Engineer: The target is a Klebsiella glycosyltransferase family 2 protein, possibly just one domain of it, and the binder is a nanobody.

Target: MCKVSVIVPVYNVEKYLPECIDSLLKQTFEDVEFIFVNDGSTDLSSNILEKYKELDQRIIIINKTNGGVVTTRPIGLKSATGQYIMFLDSDDTLPPNAIETMYSLANSNNCERLC

Starting nanobody: QVQLQESGGGLVQAGGSLRLSCAASGIIGRINMAAWYRQTPGKQRERIAIIFLLGITFYVDSVKGRFTISRDDAKNTMYLQMNSLIPEDTAVYYCNLGGRKKGRFGDFWGRGTQVTVSS

Co-folded model of the target and the binder:
């Protein structure tokens, strides 16, 4: 069990995905799982995910047939084990202290979900 | 404005080697990915090698084991080491860079360099 689950939908984002993953692996907060839900990508997105999983065991990959972001977030939520949940788009990044800051704030205010 | 300059192409005998370079100017952000494409007349451009952050690479089968893509982020330069060249490698080679500055993604192409492998 971890403190934070970060859920990232993935569909044909090979150009963006390495920067997104790199920003997550560089977070100061360590008690975190990263759940990537691959929505049937046809580019190198899946291959990139597998390579990064070899480097960091906090990465969890869920592969599904294409159905759009509306179908991918519930699958990520069902798999999540974190006390708090974050969503991140695969074309975004997080500053190094983002998860730590959000966890500290949420934990002080007894919130269920991080944005 | 980002500008790409390929160099290192030319004529080489089969079995020989070439090293292509792609120097980027005007980049103020981080290079997320670098790729080499090649094109023969009448055919679509083919991506033959790509390198991502942390040095993760992929190659098409026809060049795997013979070509090596690399990057030097300090110089904003990407390389393609081409060994054991065969006449089928004759093509115009293009570099392609993808990077992000201030949240905006840029996709940039060089003008190409000719590689000719004689039998």
């Amino acid at each position: 069990m971890c403190k934070v689950s970060v859920i990232v939908p993935v569909y044909n984002v090979e150009k963006y995905l390495p920067e997104c993953i790199d920003s997550l692996l560089k977070q100061t907060f360590e008690d975190v799982e990263f759940i990537f839900v691959n929505d049937g990508s046809t580019d190198l997105s899946s291959n990139i995910l597998e390579k990064y999983k070899e480097l960091d065991q906090r990465i969890i990959i869920i592969n599904k047939t294409n159905g759009g972001v509306v179908t991918t977030r519930p699958i990520g939520l069902k798999s999540a084990t974190g006390q708090y949940i974050m969503f991140l788009d695969s074309d975004d990044t997080l500053p190094p202290n983002a998860i730590e800051t959000m966890y500290s704030l949420a934990n002080s205010n007894n919130c269920e979900r991080l944005c | 404005q980002v500008q790409l300059q390929e160099s290192g192409g030319g004529l080489v005998q089969a079995g020989g080697s070439l090293r292509l370079s792609c120097a980027a100017s005007g980049i103020i952000g981080r290079i997320n990915m670098a790729a080499w494409y090649r094109q023969t007349p009448g055919k679509q451009r083919e991506r033959i090698a790509i390198i991502f952050l942390l040095g993760i690479t992929f190659y098409v089968d026809s060049v795997k084991g013979r070509f090596t893509i690399s990057r030097d982020d300090a110089k904003n330069t990407m390389y393609l080491q081409m060994n054991s060249l065969i006449p089928e490698d004759t093509a115009v080679y293009y570099c392609n860079l993808g990077g992000r500055k201030k949240g905006r993604f840029g996709d940039f192409w060089g003008r190409g360099t000719q590689v000719t492998v004689s039998s």

Where is the site?

Analyst: Mainly on target helices, where Pro18, Leu44, Ile48, Tyr52 and Leu55 offer hydrophobic surface beside acidic Glu19 and Asp22. A loop adds Glu14 and Lys15. Numbering is sequential along each chain, not an antibody scheme. All structures and outcomes here are computed predictions, plausible but unverified by measurement.

Engineer: Binder Leu53 in CDR2 touches target Pro18 and Asp22. Binder Arg100 in CDR3 salt-bridges target Glu19 and hydrogen-bonds to the Asp91 backbone. Are L53H and R100W favourable together?

Analyst: No, they are predicted to be unfavourable, and the model cannot place this candidate reliably. Tryptophan cannot replace the salt bridge, though either substitution could be responsible.

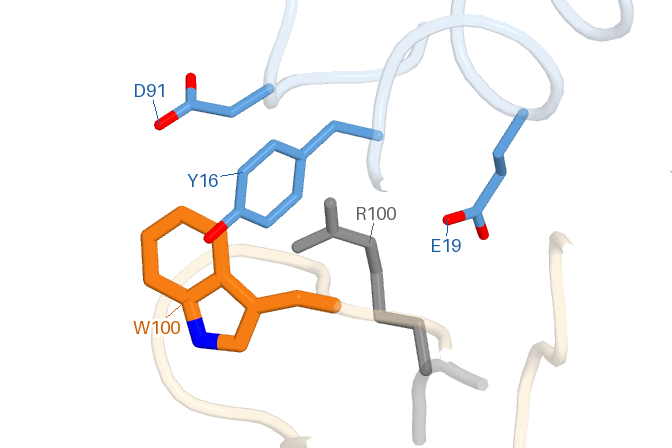
R100W overlaid on the earlier pose near target Tyr16, Glu19 and Asp91, with the old side chain gray, the new orange and target residues blue. Each close-up shows one of several predicted models, with close polar atoms joined by dashes; some don't hold up in repeat predictions, and the text doesn't count them.

Engineer: In CDR1, Asn32 hydrogen-bonds to target Glu19, and Met33 rests against target Lys15. With N32T and M33A, would binding remain the same?

Analyst: Yes, predicted binding is about the same, so the starting design stays. Binder Thr32 still touches Glu19, Ala33 makes no lasting contact, and Leu53 gains a backbone hydrogen bond with target Tyr52. The lost contacts may be dispensable, or compensated.

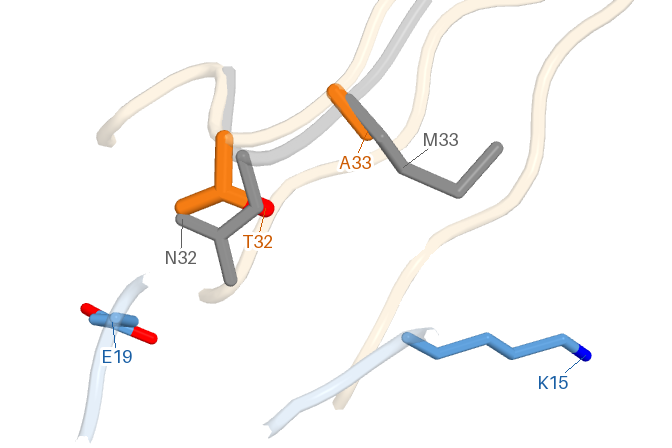
N32T and M33A with target Lys15 and Glu19.

Engineer: Tell me whether N32V with R100N affects binding. Both original residues contact target Glu19.

Analyst: It seems to: predicted binding weakens greatly, with no dependable pose. Removing both polar partners of Glu19 may leave its charge unsatisfied.

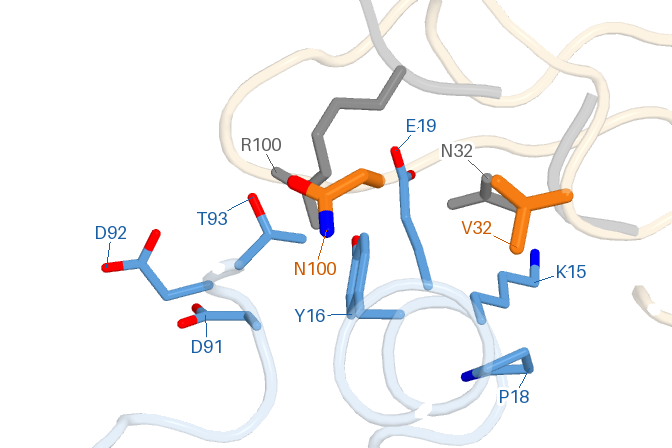
R100N and N32V near target Lys15, Glu19 and Asp91.

Engineer: Phe105 in CDR3 lies against target Lys15 and Tyr16, and Leu53 against target Pro18 and Asp22. Would you expect L53W with F105Q to help engagement?

Analyst: No, it should hinder engagement severely, and the placement becomes uncertain. Tryptophan may crowd the helix, while glutamine gives up hydrophobic packing.

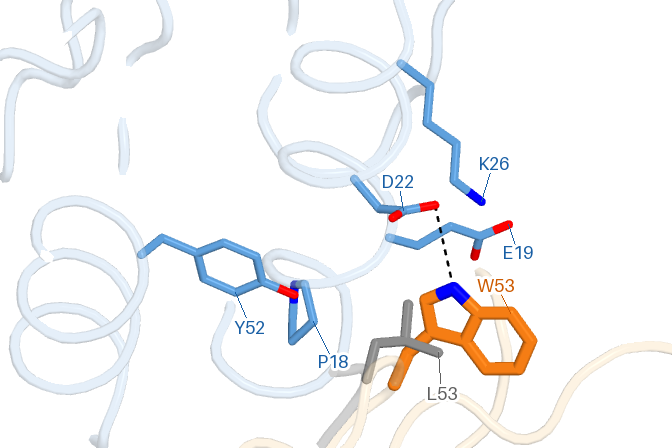
L53W near target Pro18, Glu19 and Asp22.

Engineer: Binder Leu54, next to Leu53, contacts target Tyr52 and Leu55. Should L53I with L54D count as a gain of binding?

Analyst: No, the prediction is a large loss, without a reliable pose. Isoleucine is conservative, so I suspect the aspartate, which brings negative charge near target Asp22.

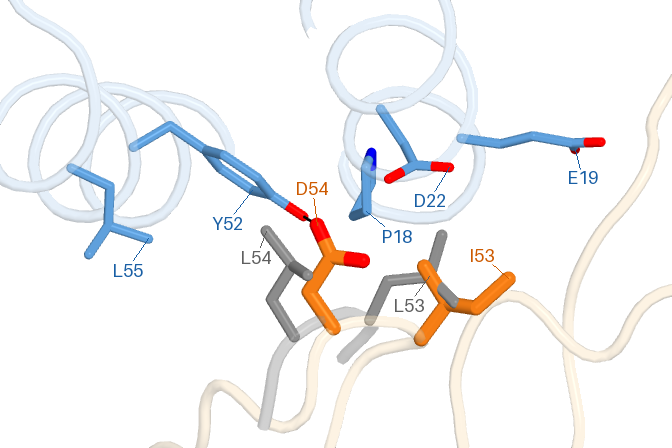
L54D and L53I near target Asp22, Tyr52 and Leu55.

Engineer: Phe58 in CDR2 covers target Leu44, Asn47, Ile48 and Lys51, while Leu54 meets target Tyr52 and Leu55. Is L54F with F58D favourable?

Analyst: No, it is predicted to be highly unfavourable, and no convincing complex emerges. Replacing a broadly packed ring with a carboxylate is probably costly, though L54F may contribute.

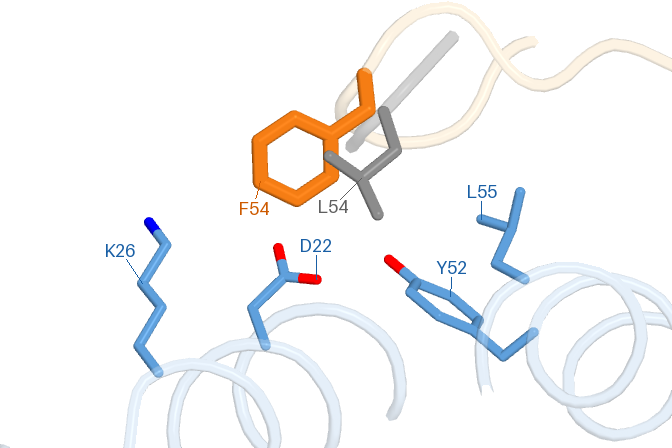
L54F near target Asp22, Tyr52 and Leu55.

Engineer: Met33 touches target Lys15, and Gly103 in CDR3 has no consistent contact. If M33F and G103K were the only differences, would binding remain the same?

Analyst: No, predicted binding increases, making this the running best. Binder Phe33 lies against Lys15, Lys103 makes no stable contact, and Leu53 loses target Asp22. The ring may cover lysine's hydrocarbon stem better, or the added charge may suit this acidic site.

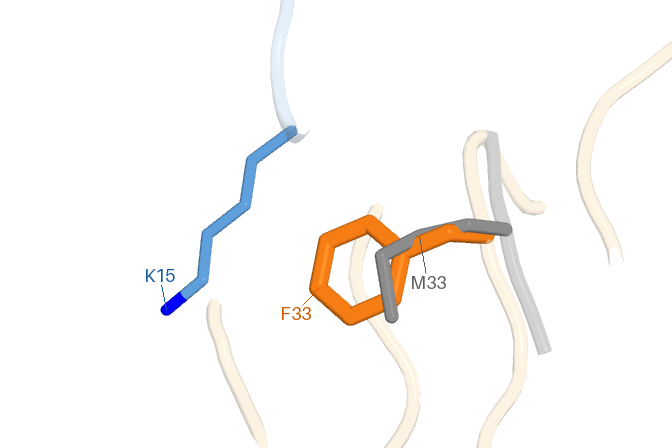
M33F with target Lys15.

Engineer: Here Asn32 hydrogen-bonds to target Glu19 and the Lys15 backbone, and Leu53 touches target Pro18 and Glu19. Do N32D and L53G affect binding?

Analyst: They seem to: modelled binding drops sharply, and the pose is unresolved. Aspartate probably repels Glu19, and glycine leaves no side chain for packing.

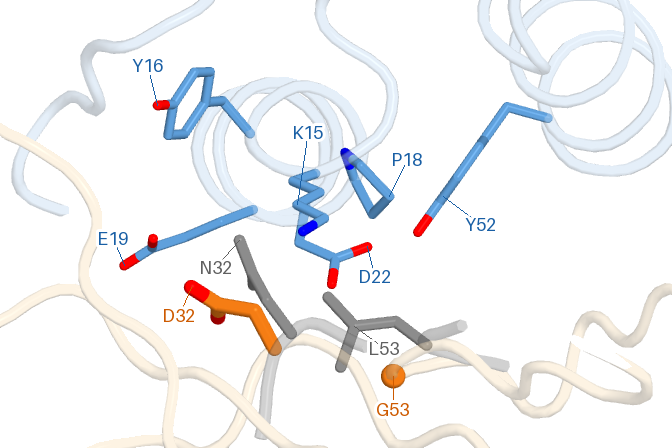
N32D and L53G near target Lys15, Pro18 and Glu19.

Engineer: Leu53 still meets target Pro18 and Glu19, and Leu54 touches only target Tyr52. Would you expect L53I with L54R to help?

Analyst: Yes, it should help greatly, and this becomes the running best. Binder Ile53 contacts Pro18 and Asp22, Arg54 salt-bridges Asp22 while lying against Tyr52, and Phe58 regains target Lys51. L53I also accompanied L54D, so the contrast points to charge at position 54, although the backgrounds differ.

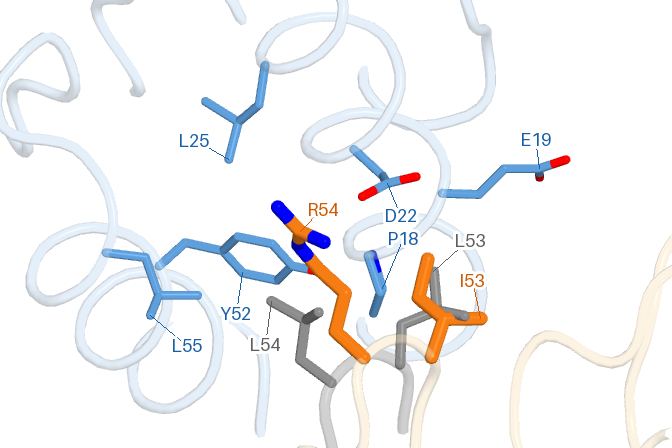
L53I and L54R near target Pro18, Asp22 and Tyr52.

Engineer: Asn32 keeps its hydrogen bonds to target Lys15 and Glu19, and Ile56 in CDR2 contacts target Lys51 and Tyr52. Is N32L with I56F a gain-of-binding candidate?

Analyst: Yes, it gains predicted binding and is the new running best. Binder Leu32 touches Glu19 without hydrogen bonds, and Phe56 extends to target Leu55. Binder Arg54 adds packing against Asp22 and Leu55, and Phe52 reaches target Glu14, while Ile53 leaves Asp22. Broader hydrophobic coverage plausibly explains the gain, but neither substitution is isolated.

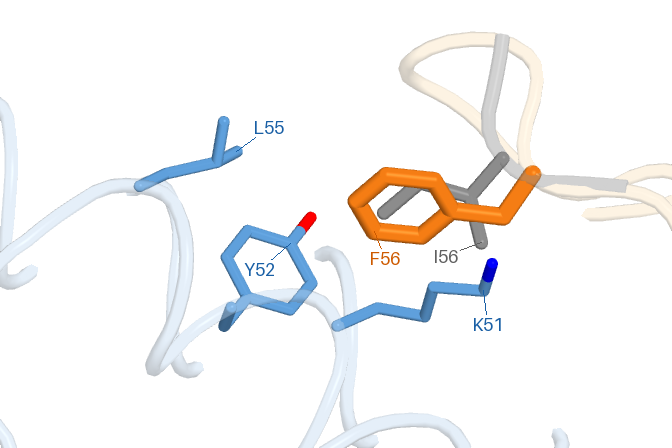
I56F with target Lys51, Tyr52 and Leu55.

Engineer: Leu32 rests on target Glu19, and Phe105 on target Lys15 and Tyr16. Are L32R and F105I favourable?

Analyst: No, they are predicted to be unfavourable. Binder Arg32 salt-bridges Glu19, and Ile105 keeps both neighbours and adds a backbone hydrogen bond with Tyr16, but Arg54 loses target Leu55. The contacts don't clearly explain the decline, and an extra salt bridge guarantees nothing.

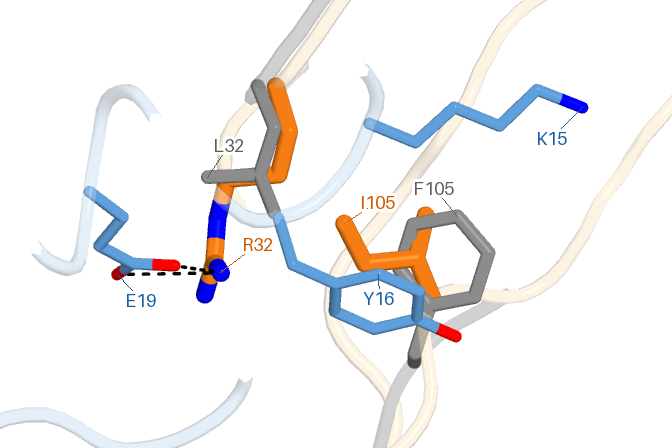
F105I and L32R with target Lys15, Tyr16 and Glu19.

Engineer: Phe33 contacts target Lys15, and Ile53 target Pro18 and Glu19. With F33Y and I53Y, would the running best bind the same?

Analyst: No, predicted binding decreases. Binder Tyr33 keeps Lys15, Tyr53 meets Pro18 and Asp22, and Arg30 gains a salt bridge to Glu19. However, Arg54 loses its packing against Asp22 and target Leu55, perhaps displaced by its bulkier neighbour.

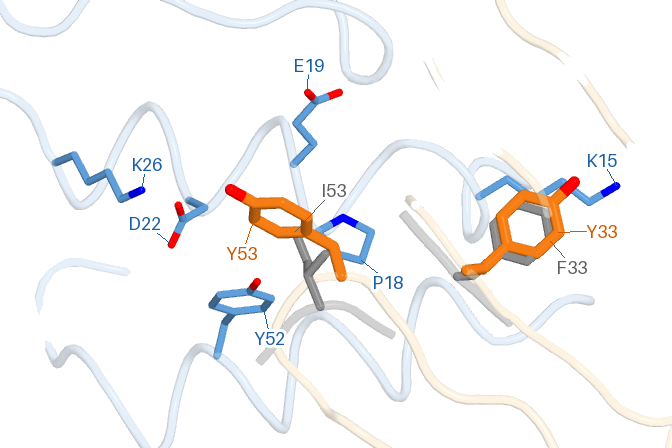
I53Y and F33Y near target Lys15, Pro18 and Asp22.

Engineer: Phe56 spans target Lys51, Tyr52 and Leu55, and Asp107 in CDR3 salt-bridges target Lys15. Tell me whether F56Q with D107E matters.

Analyst: It seems to: predicted binding is much weaker, with no trustworthy pose. Glutamine probably suits that hydrophobic patch poorly, and the longer glutamate may misplace its charge.

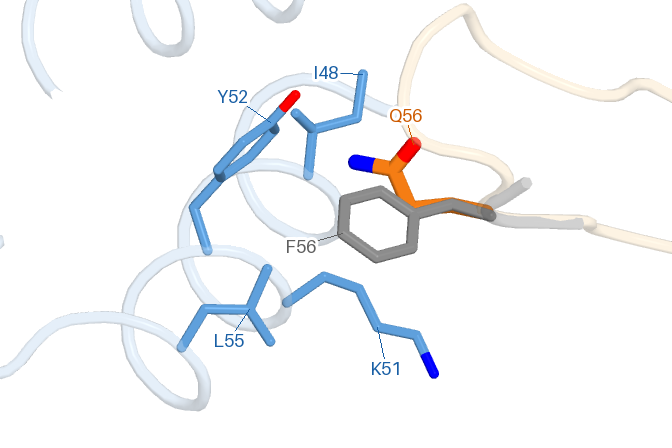
F56Q overlaid on the earlier pose near target Lys51, Tyr52 and Leu55.

Engineer: Would you expect F56I with F105S to help? Phe56 has those same three contacts, and Phe105 has target Lys15 and Tyr16.

Analyst: No, it should hinder engagement. Binder Ile56 and Arg54 both lose target Leu55, and Ser105 holds no contact. New contacts, including binder Leu32 with Tyr16 and Arg30 with target Glu19, apparently cannot offset losing two rings.

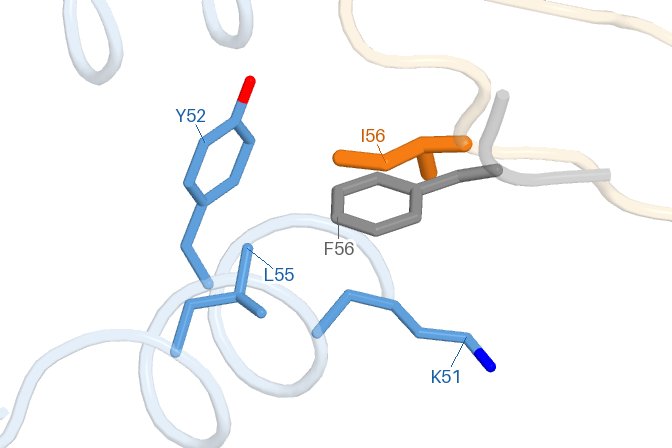
F56I with target Lys51, Tyr52 and Leu55.

Engineer: Phe52 in CDR2 sits against target Glu14, Pro18, Leu44 and Ile48, and Arg100 salt-bridges target Glu19. Does F52M with R100Y gain binding?

Analyst: No, the model predicts a heavy loss and gives no reliable placement. A central ring and a charge pair disappear together, so either could account for it.

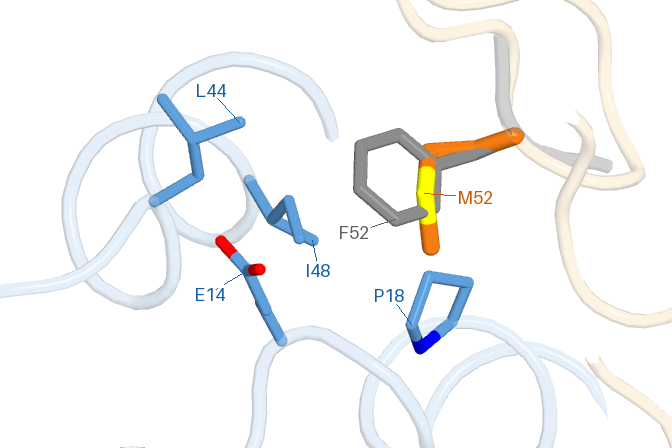
F52M overlaid on the earlier pose near target Glu14, Pro18, Leu44 and Ile48.

Engineer: Phe33 lies against target Lys15, and Ile50 in CDR2 only grazes target Leu44. Is F33K with I50V favourable?

Analyst: No, it is predicted to be very unfavourable. Binder Val50 still only brushes Leu44. Binder Lys33 salt-bridges target Glu14 and Arg30 pairs with target Glu19, but Asp107 loses its bridge to Lys15. A positive charge beside Lys15 may disrupt that pairing.

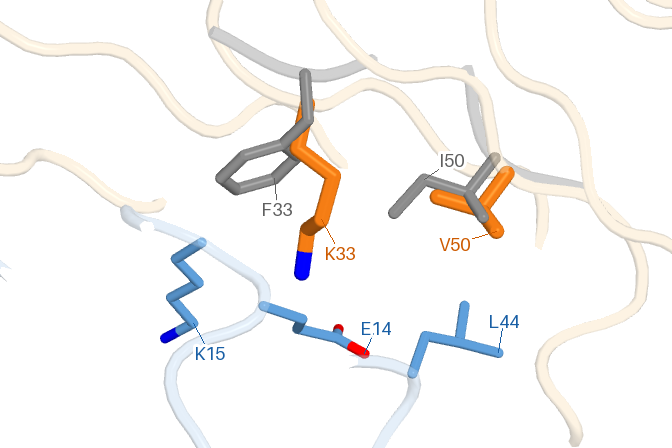
F33K and I50V with target Glu14, Lys15 and Leu44.

Engineer: Which design is best overall, and what does this target want?

Analyst: The best carries N32L, M33F, L53I, L54R, I56F and G103K. It has a confidently modelled interface and is predicted to bind far better than the start.

Final nanobody: QVQLQESGGGLVQAGGSLRLSCAASGIIGRILFAAWYRQTPGKQRERIAIIFIRGFTFYVDSVKGRFTISRDDAKNTMYLQMNSLIPEDTAVYYCNLGGRKKKRFGDFWGRGTQVTVSS

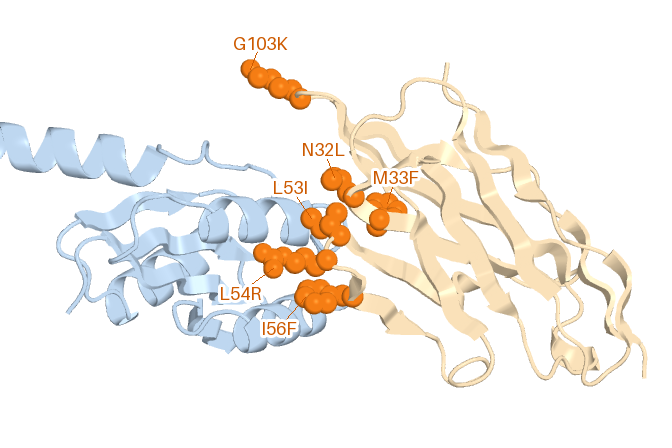
The final complex, target pale blue and binder pale orange, with side chains that differ from the start as orange spheres.

The predictions favor aromatic binder residues at 52, 56 and 58 over the target's hydrophobic helical surface, and phenylalanine at 33 and 105 around target Lys15. Medium aliphatic side chains suit binder positions 32 and 53.

They also favor matched charges: binder Arg54 and Arg30 with target Asp22, binder Arg100 with target Glu19, framework Arg47 with target Glu14, and binder Asp107 with target Lys15. Arg30 and Arg47 are never varied, so their value is untested.

Since substitutions come in pairs, individual credit is inferred. On the binder, the predictions argue against acids at 32, 54 or 58, rings or glycine at 53, lysine at 33, and giving up Arg100 or the interface phenylalanines.